Interviewer: The target is a DUF7344 domain-containing protein from Natrialbaceae.

Target sequence: MSERFIEYDTVLDLCRNRQRRIILAVLTNQQRSVPLNDLVEAVNKHDHHREDTAGSEDEISEIGLSLYHKHIPALEEASVIAYDEHRKLVEPTERFDELEPYLSTVLEADPELESPVEL

Starting nanobody, numbered sequentially: EVQLVESGGGLVQPGGSLRLSCAASGVTFDFYLMGWFRQAPGKGREFVATHTITPRISRTNYADSVKGRFTISRDNAGNSVYLQMNSLRAEDTAVYYCLFVNTYSEDDEELFYYWGQGTQVTVSS

Co-folded model of the target and the binder:
Amino acid sequence: MSERFIEYDTVLDLCRNRQRRIILAVLTNQQRSVPLNDLVEAVNKHDHHREDTAGSEDEISEIGLSLYHKHIPALEEASVIAYDEHRKLVEPTERFDELEPYLSTVLEADPELESPVEL
Amino acid sequence: EVQLVESGGGLVQPGGSLRLSCAASGVTFDFYLMGWFRQAPGKGREFVATHTITPRISRTNYADSVKGRFTISRDNAGNSVYLQMNSLRAEDTAVYYCLFVNTYSEDDEELFYYWGQGTQVTVSS
């Protein structure tokens, strides 16, 4: 296997969004398929900048829509996950494993995100 | 507008040393992640070293090819990052770029990152 250049801009772009940073942090900790709903709950639990005393069903639904329509597509486009729509499972790819050391470095720089992020 | 300026490059013999500096201007916010990357002619940009400082951690990371020879550091004010390069080899010849990353956590606001202009390091007899 030839030595592959890692485009660090890809890592930085994936990490631009706070909710996506939480998703990526969960995936680095689990290193296996994660149900979509577990990611929704992890974002709800760890996204401290969203003021909501209830963690309400409306808030959880909004996070779920963001994951399904924005974050999963962005992660798939970068080839770092595969989404199994039938099983609702998010699976890190070989490319995720290649990028993981660099993702971890950027994620550690988020002072409001504890790493590793646990479900 | 943020501007990053690298300096300290030059021509040096194998086994020699250089100290790179990168200074940020036009900033009123903190950078929790600073780093150095390099690019040899005809190749992609390669990770060299990072220095992360947050309220919770202070950590450095190095590419395997430079461990034990290069040291990343930053000044007390946090506006500059340095790369001390010892025991230089021909394969260290590249344009070196600094990277500064600002992490921002309000309202899904984006993480911002900035690349320097580059400084040439040439290791040759």

Designer: All structures and binding effects here are computed, not measured.

Interviewer: The first trial is Y32N, in CDR1, where the tyrosine rests against target Pro111.

Designer: It comes out ahead in the prediction and is kept. Asn32 meets target Ala109 instead, and binder Glu109 gains a backbone hydrogen bond to target Arg21. The smaller side chain may let the loops settle.

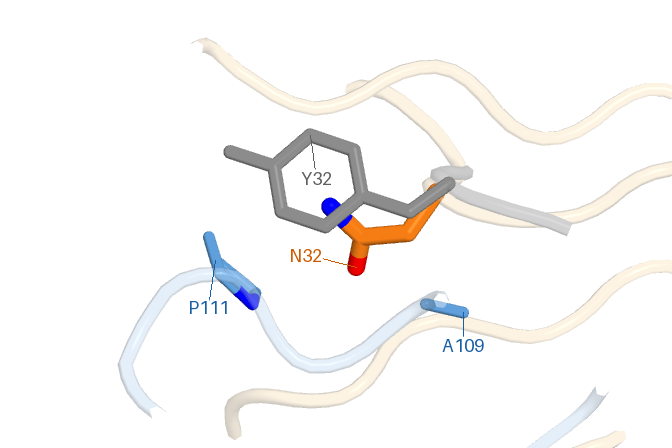
Y32N by target Ala109 and Pro111, with old side chains gray, new ones orange and target residues blue. Throughout, dashed lines are the polar contacts of just the one model drawn; a bond that most other predictions lack is treated as absent in the text.

Interviewer: And T103N/D107Y, in CDR3? Thr103 contacts target Ala109 and Asp110; Asp107 grazes target His49.

Designer: Computed binding goes down. Asn103 only brushes target Pro111, Tyr107 adds little, and the bond to target Arg21 disappears. Lost packing may contribute.

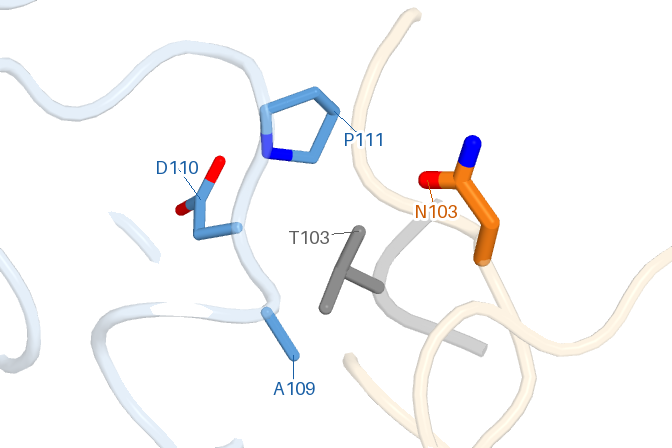
T103N by target Ala109, Asp110 and Pro111.

Interviewer: What about L33Q/T52K/T103V? Leu33 lies on target Thr105 and Val106, while Thr52, in CDR2, shares target Ala109 with Thr103.

Designer: The predicted effect is strongly negative, with no reliable pose. Glutamine and lysine may be too polar for this patch, but no substitution is isolated.

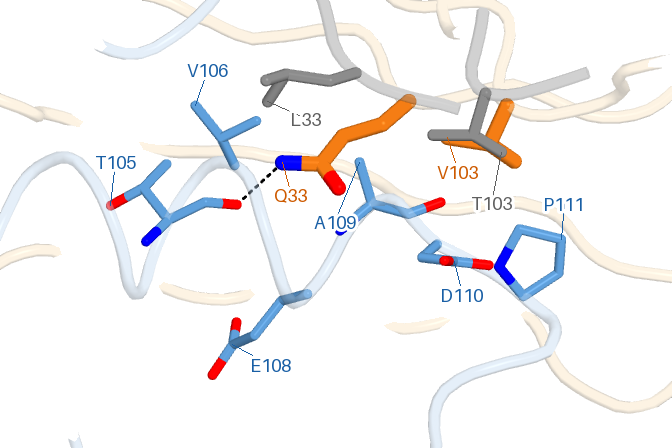
L33Q and T103V near target Thr105, Val106 and Ala109.

Interviewer: Next, T54W/Y104L/L111W. Thr54 touches target Ala109 and Pro111, and Tyr104 target Glu112. Leu111 sits against target Cys15 and Arg16, bonding backbone to backbone with the latter.

Designer: The modelled interaction gets weaker. Trp111 keeps that bond and reaches target Arg21, Val106 and Asp110, but Trp54 retains only Pro111 and Leu104 loses contact. The pose shifts, perhaps to accommodate the tryptophans.

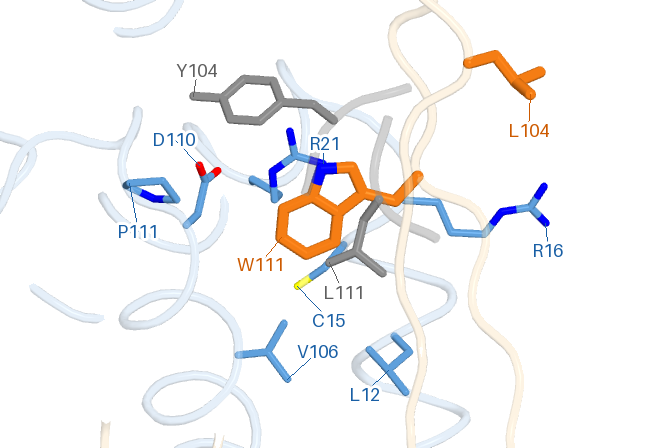
L111W and Y104L, with target Cys15, Arg16 and Arg21.

Interviewer: And T52I alone, where threonine meets target Ala109?

Designer: It comes out far behind in the prediction. Ile52 adds target Glu108, and binder Glu109 trades its bond with target Arg21 for one with Arg18. These contacts don't explain the drop.

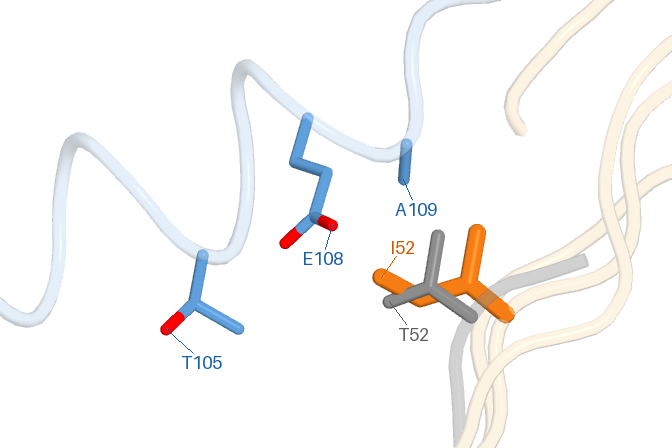
T52I by target Thr105, Glu108 and Ala109.

Interviewer: How does N32F/T103D fare? Both old residues touch target Ala109, and Thr103 also Asp110.

Designer: Computed binding falls sharply, and no dependable pose emerges. Aspartate could repel target Asp110, or phenylalanine could crowd the site.

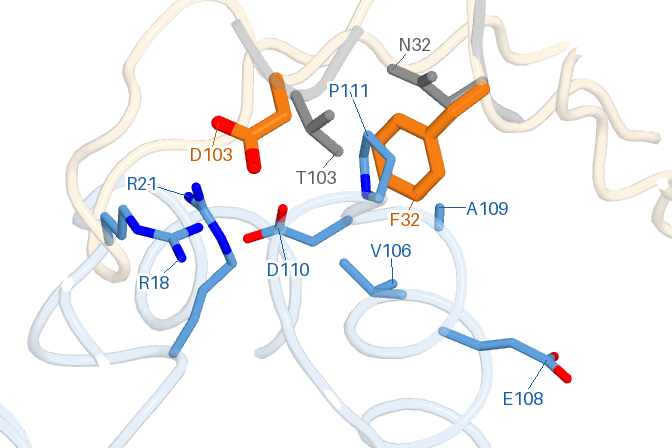
T103D and N32F near target Ala109 and Asp110, with the variant overlaid on the earlier pose.

Interviewer: Then R56I/Y104D. Arg56, in CDR2, hydrogen-bonds to the backbone of target Leu113 and touches Glu114; Tyr104 leans on target Glu112.

Designer: The modelled interaction gets much weaker. Neither replacement holds a contact. Isoleucine cannot make arginine's side-chain bond, which may matter.

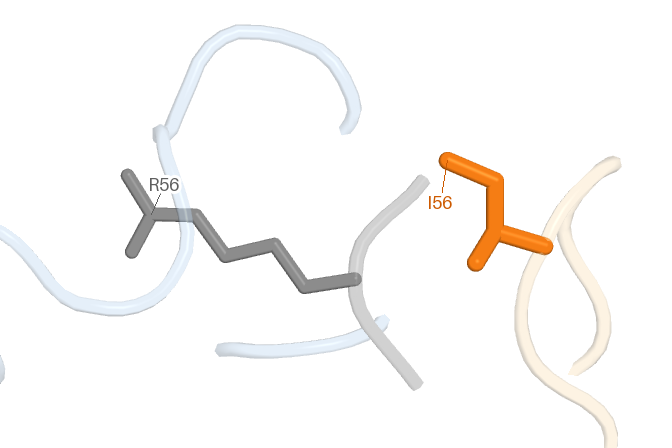
R56I, with the old binder overlaid on the new pose and no target residue near enough to draw.

Interviewer: And R56Y/V101L, changing that same arginine and a CDR3 valine that skims target Leu12?

Designer: The predicted effect is strongly negative. The pose moves, Tyr56 finds no stable partner, and Leu101 only grazes target Val106. Arginine's reach and charge plausibly suit this acidic stretch.

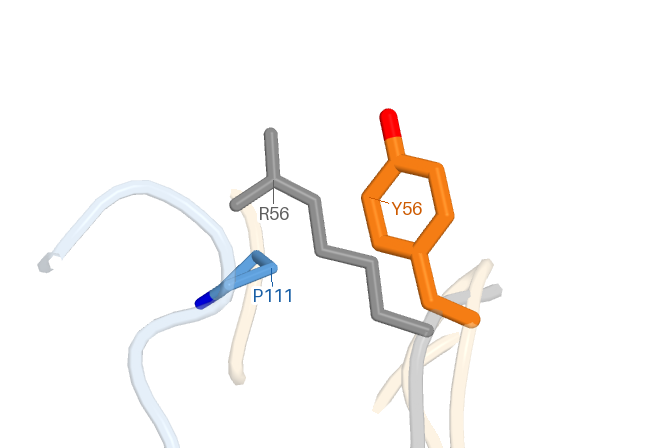
R56Y near target Pro111, with the old binder overlaid on the new pose.

Interviewer: What of N32H/E109L/Y113P? Asn32 touches target Ala109. In CDR3, Glu109 contacts target Arg21 and His49, and Tyr113 lies on target Leu12 and Arg16, hydrogen-bonding to Asp13.

Designer: Computed binding goes far down. His32 adds target Pro111, but Leu109 loses the Arg21 bond and Pro113 keeps only Leu12. Binder Trp115 also loses its bond to target Asp9. The missing hydrogen bonds are likely costs.

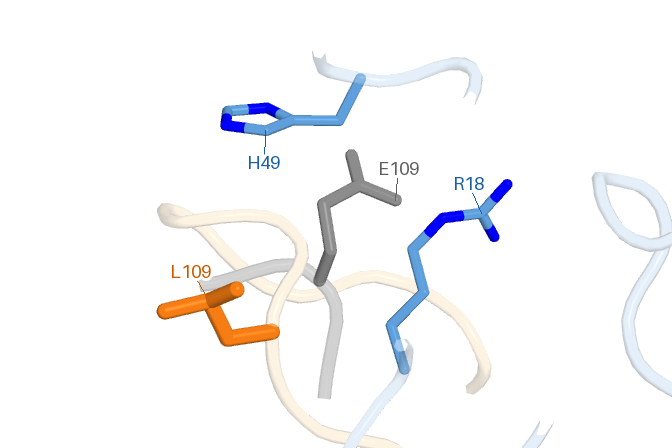
E109L by target Arg18 and His49.

Interviewer: Now L111Q/Y113L, replacing the leucine on target Cys15 and Arg16 and the tyrosine bonded to target Asp13.

Designer: That lands far behind in the prediction, without a trustworthy pose. Giving up both a nonpolar contact and the hydroxyl may loosen CDR3's hold.

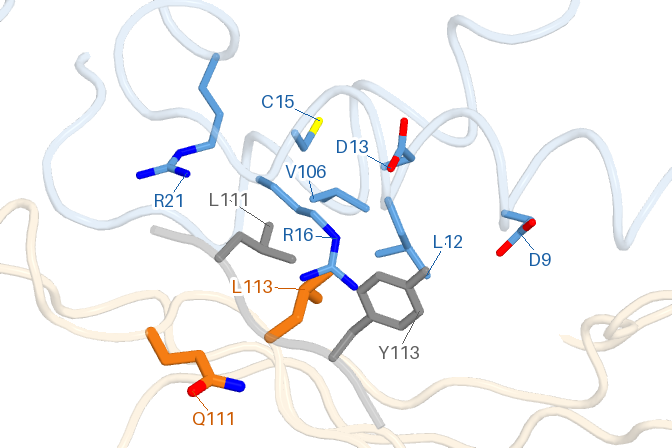
Y113L and L111Q near target Leu12, Asp13, Cys15 and Arg16.

Interviewer: And T103F, at the threonine against target Ala109 and Asp110?

Designer: The modelled interaction weakens greatly. Phe103 adds target Pro111, but binder Asn32, Leu33 and Ile57 each lose packing. The ring probably pushes neighboring loops away.

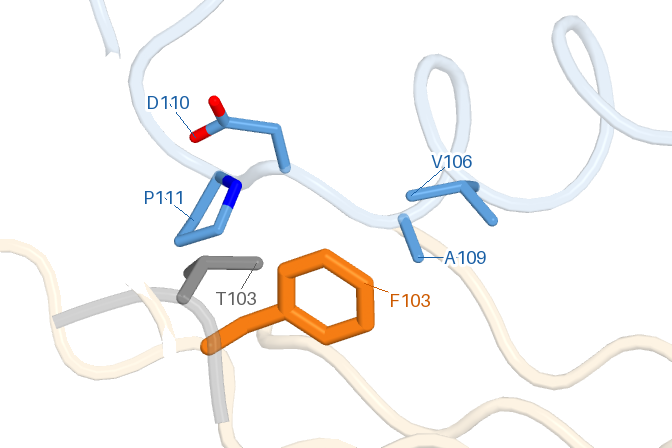
T103F by target Ala109, Asp110 and Pro111.

Interviewer: What about T103V/E109Y/F112Y? Besides that threonine, it changes the glutamate on target Arg21 and His49, and a CDR3 phenylalanine without lasting contacts.

Designer: Computed binding goes up, making this the best design so far. Val103 fits against target Asp110 and Pro111. Tyr109 keeps the backbone bond to target Arg21 and lies against Arg18 and Glu112, while Tyr112 stays uninvolved. Compact valine and broad tyrosine may both help, though their effects aren't separated.

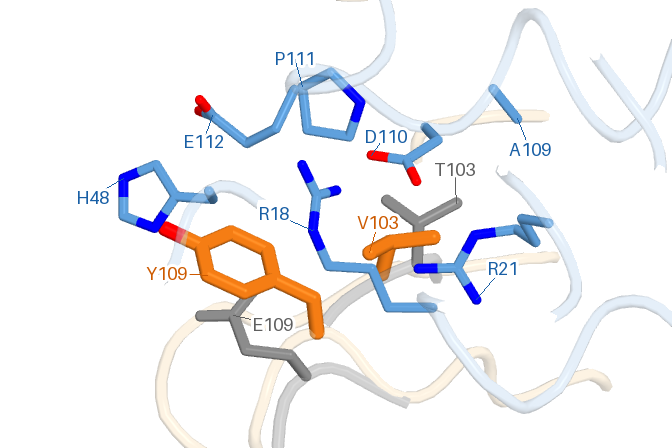
E109Y and T103V among target Arg18, Arg21, Asp110, Pro111 and Glu112.

Interviewer: Next, T54A/Y113L. Thr54 touches target Ala109 and Pro111; Tyr113 now spans target Asp9, Leu12, Asp13 and Arg16.

Designer: The predicted effect is heavily negative. Ala54 scarcely reaches the target, Leu113 keeps only Leu12, and binder Trp115 again loses target Asp9. The tyrosine may brace this region.

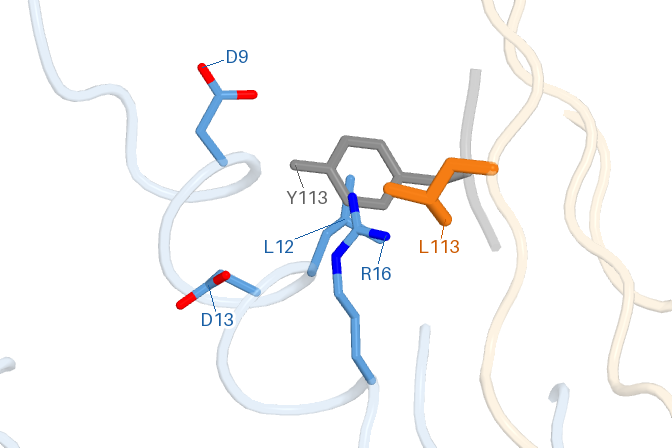
Y113L by target Asp9, Leu12, Asp13 and Arg16.

Interviewer: And T52I/Y104D? Thr52 now meets target Glu108 and Ala109, while Tyr104 has no steady partner.

Designer: The modelled interaction gets stronger, so both are kept. Ile52 extends to target Thr105. Asp104 makes no steady contact, but binder Asp108 gains a salt bridge with target Arg18. Both substitutions appeared in earlier losses, so their value seems to depend on the surrounding sequence.

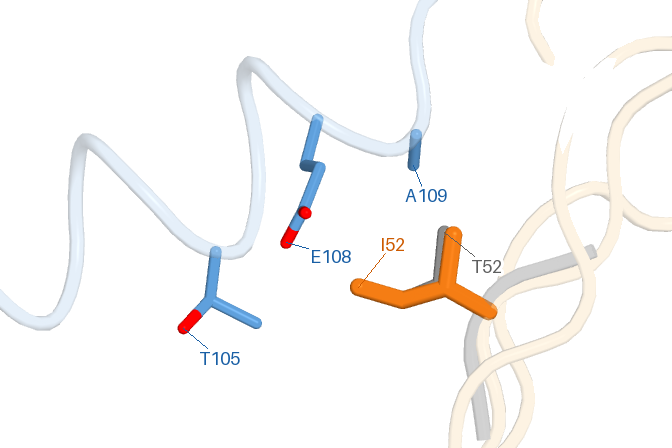
T52I against target Thr105, Glu108 and Ala109.

Interviewer: How about L33F/T50A/R59I? Leu33 touches target Ala109. In CDR2, Thr50 brushes target Thr105 and Arg59 forms a salt bridge with target Glu108.

Designer: It comes out far behind in the prediction. Phe33 keeps Ala109, Ala50 loses contact, and Ile59 cannot make the salt bridge. Binder Tyr113 also loses target Asp13. Either missing polar link could contribute.

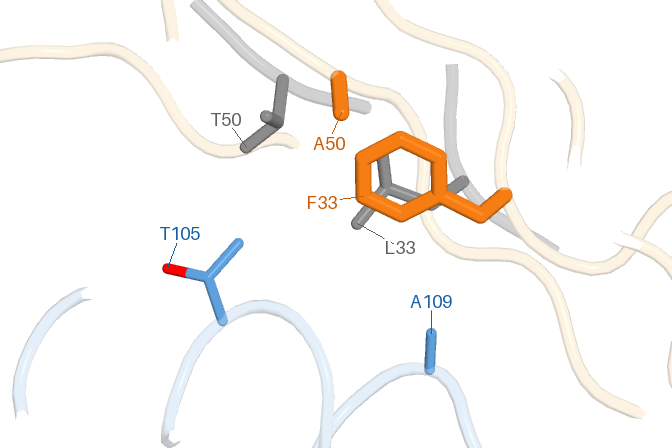
L33F and T50A by target Thr105 and Ala109.

Interviewer: Which design is best overall?

Designer: The one carrying Y32N/T52I/T103V/Y104D/E109Y/F112Y, far ahead of the start in predicted binding: EVQLVESGGGLVQPGGSLRLSCAASGVTFDFNLMGWFRQAPGKGREFVATHIITPRISRTNYADSVKGRFTISRDNAGNSVYLQMNSLRAEDTAVYYCLFVNVDSEDDYELYYYWGQGTQVTVSS

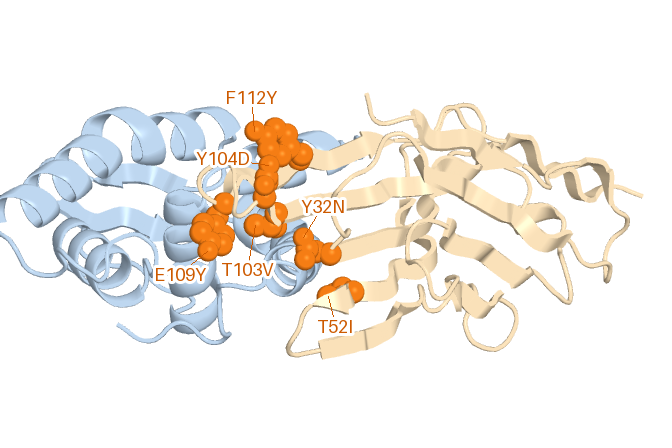
The final complex, with the target pale blue, the binder pale orange and changed side chains as orange spheres.

Interviewer: What does this target want from a binder?

Designer: Around target Ala109 and Pro111, the predictions favor small to medium uncharged side chains: binder Asn32, Leu33, Thr54, Val103 and, in this background, Ile52. They favor binder Arg56 reaching the backbone of target Leu113, and Arg59 pairing with target Glu108.

Further along CDR3, they favor Asp108 and Tyr109 at target Arg18, Leu111 against target Cys15 and Arg16, and Tyr113 hydrogen-bonding to target Asp13, with framework Trp115 bonded to target Asp9.

They argue against a bulky ring at binder position 103 and against replacing Arg56, Arg59 or Tyr113, though those last changes never appear alone. Extra contacts at a substituted residue can come at its neighbors' expense.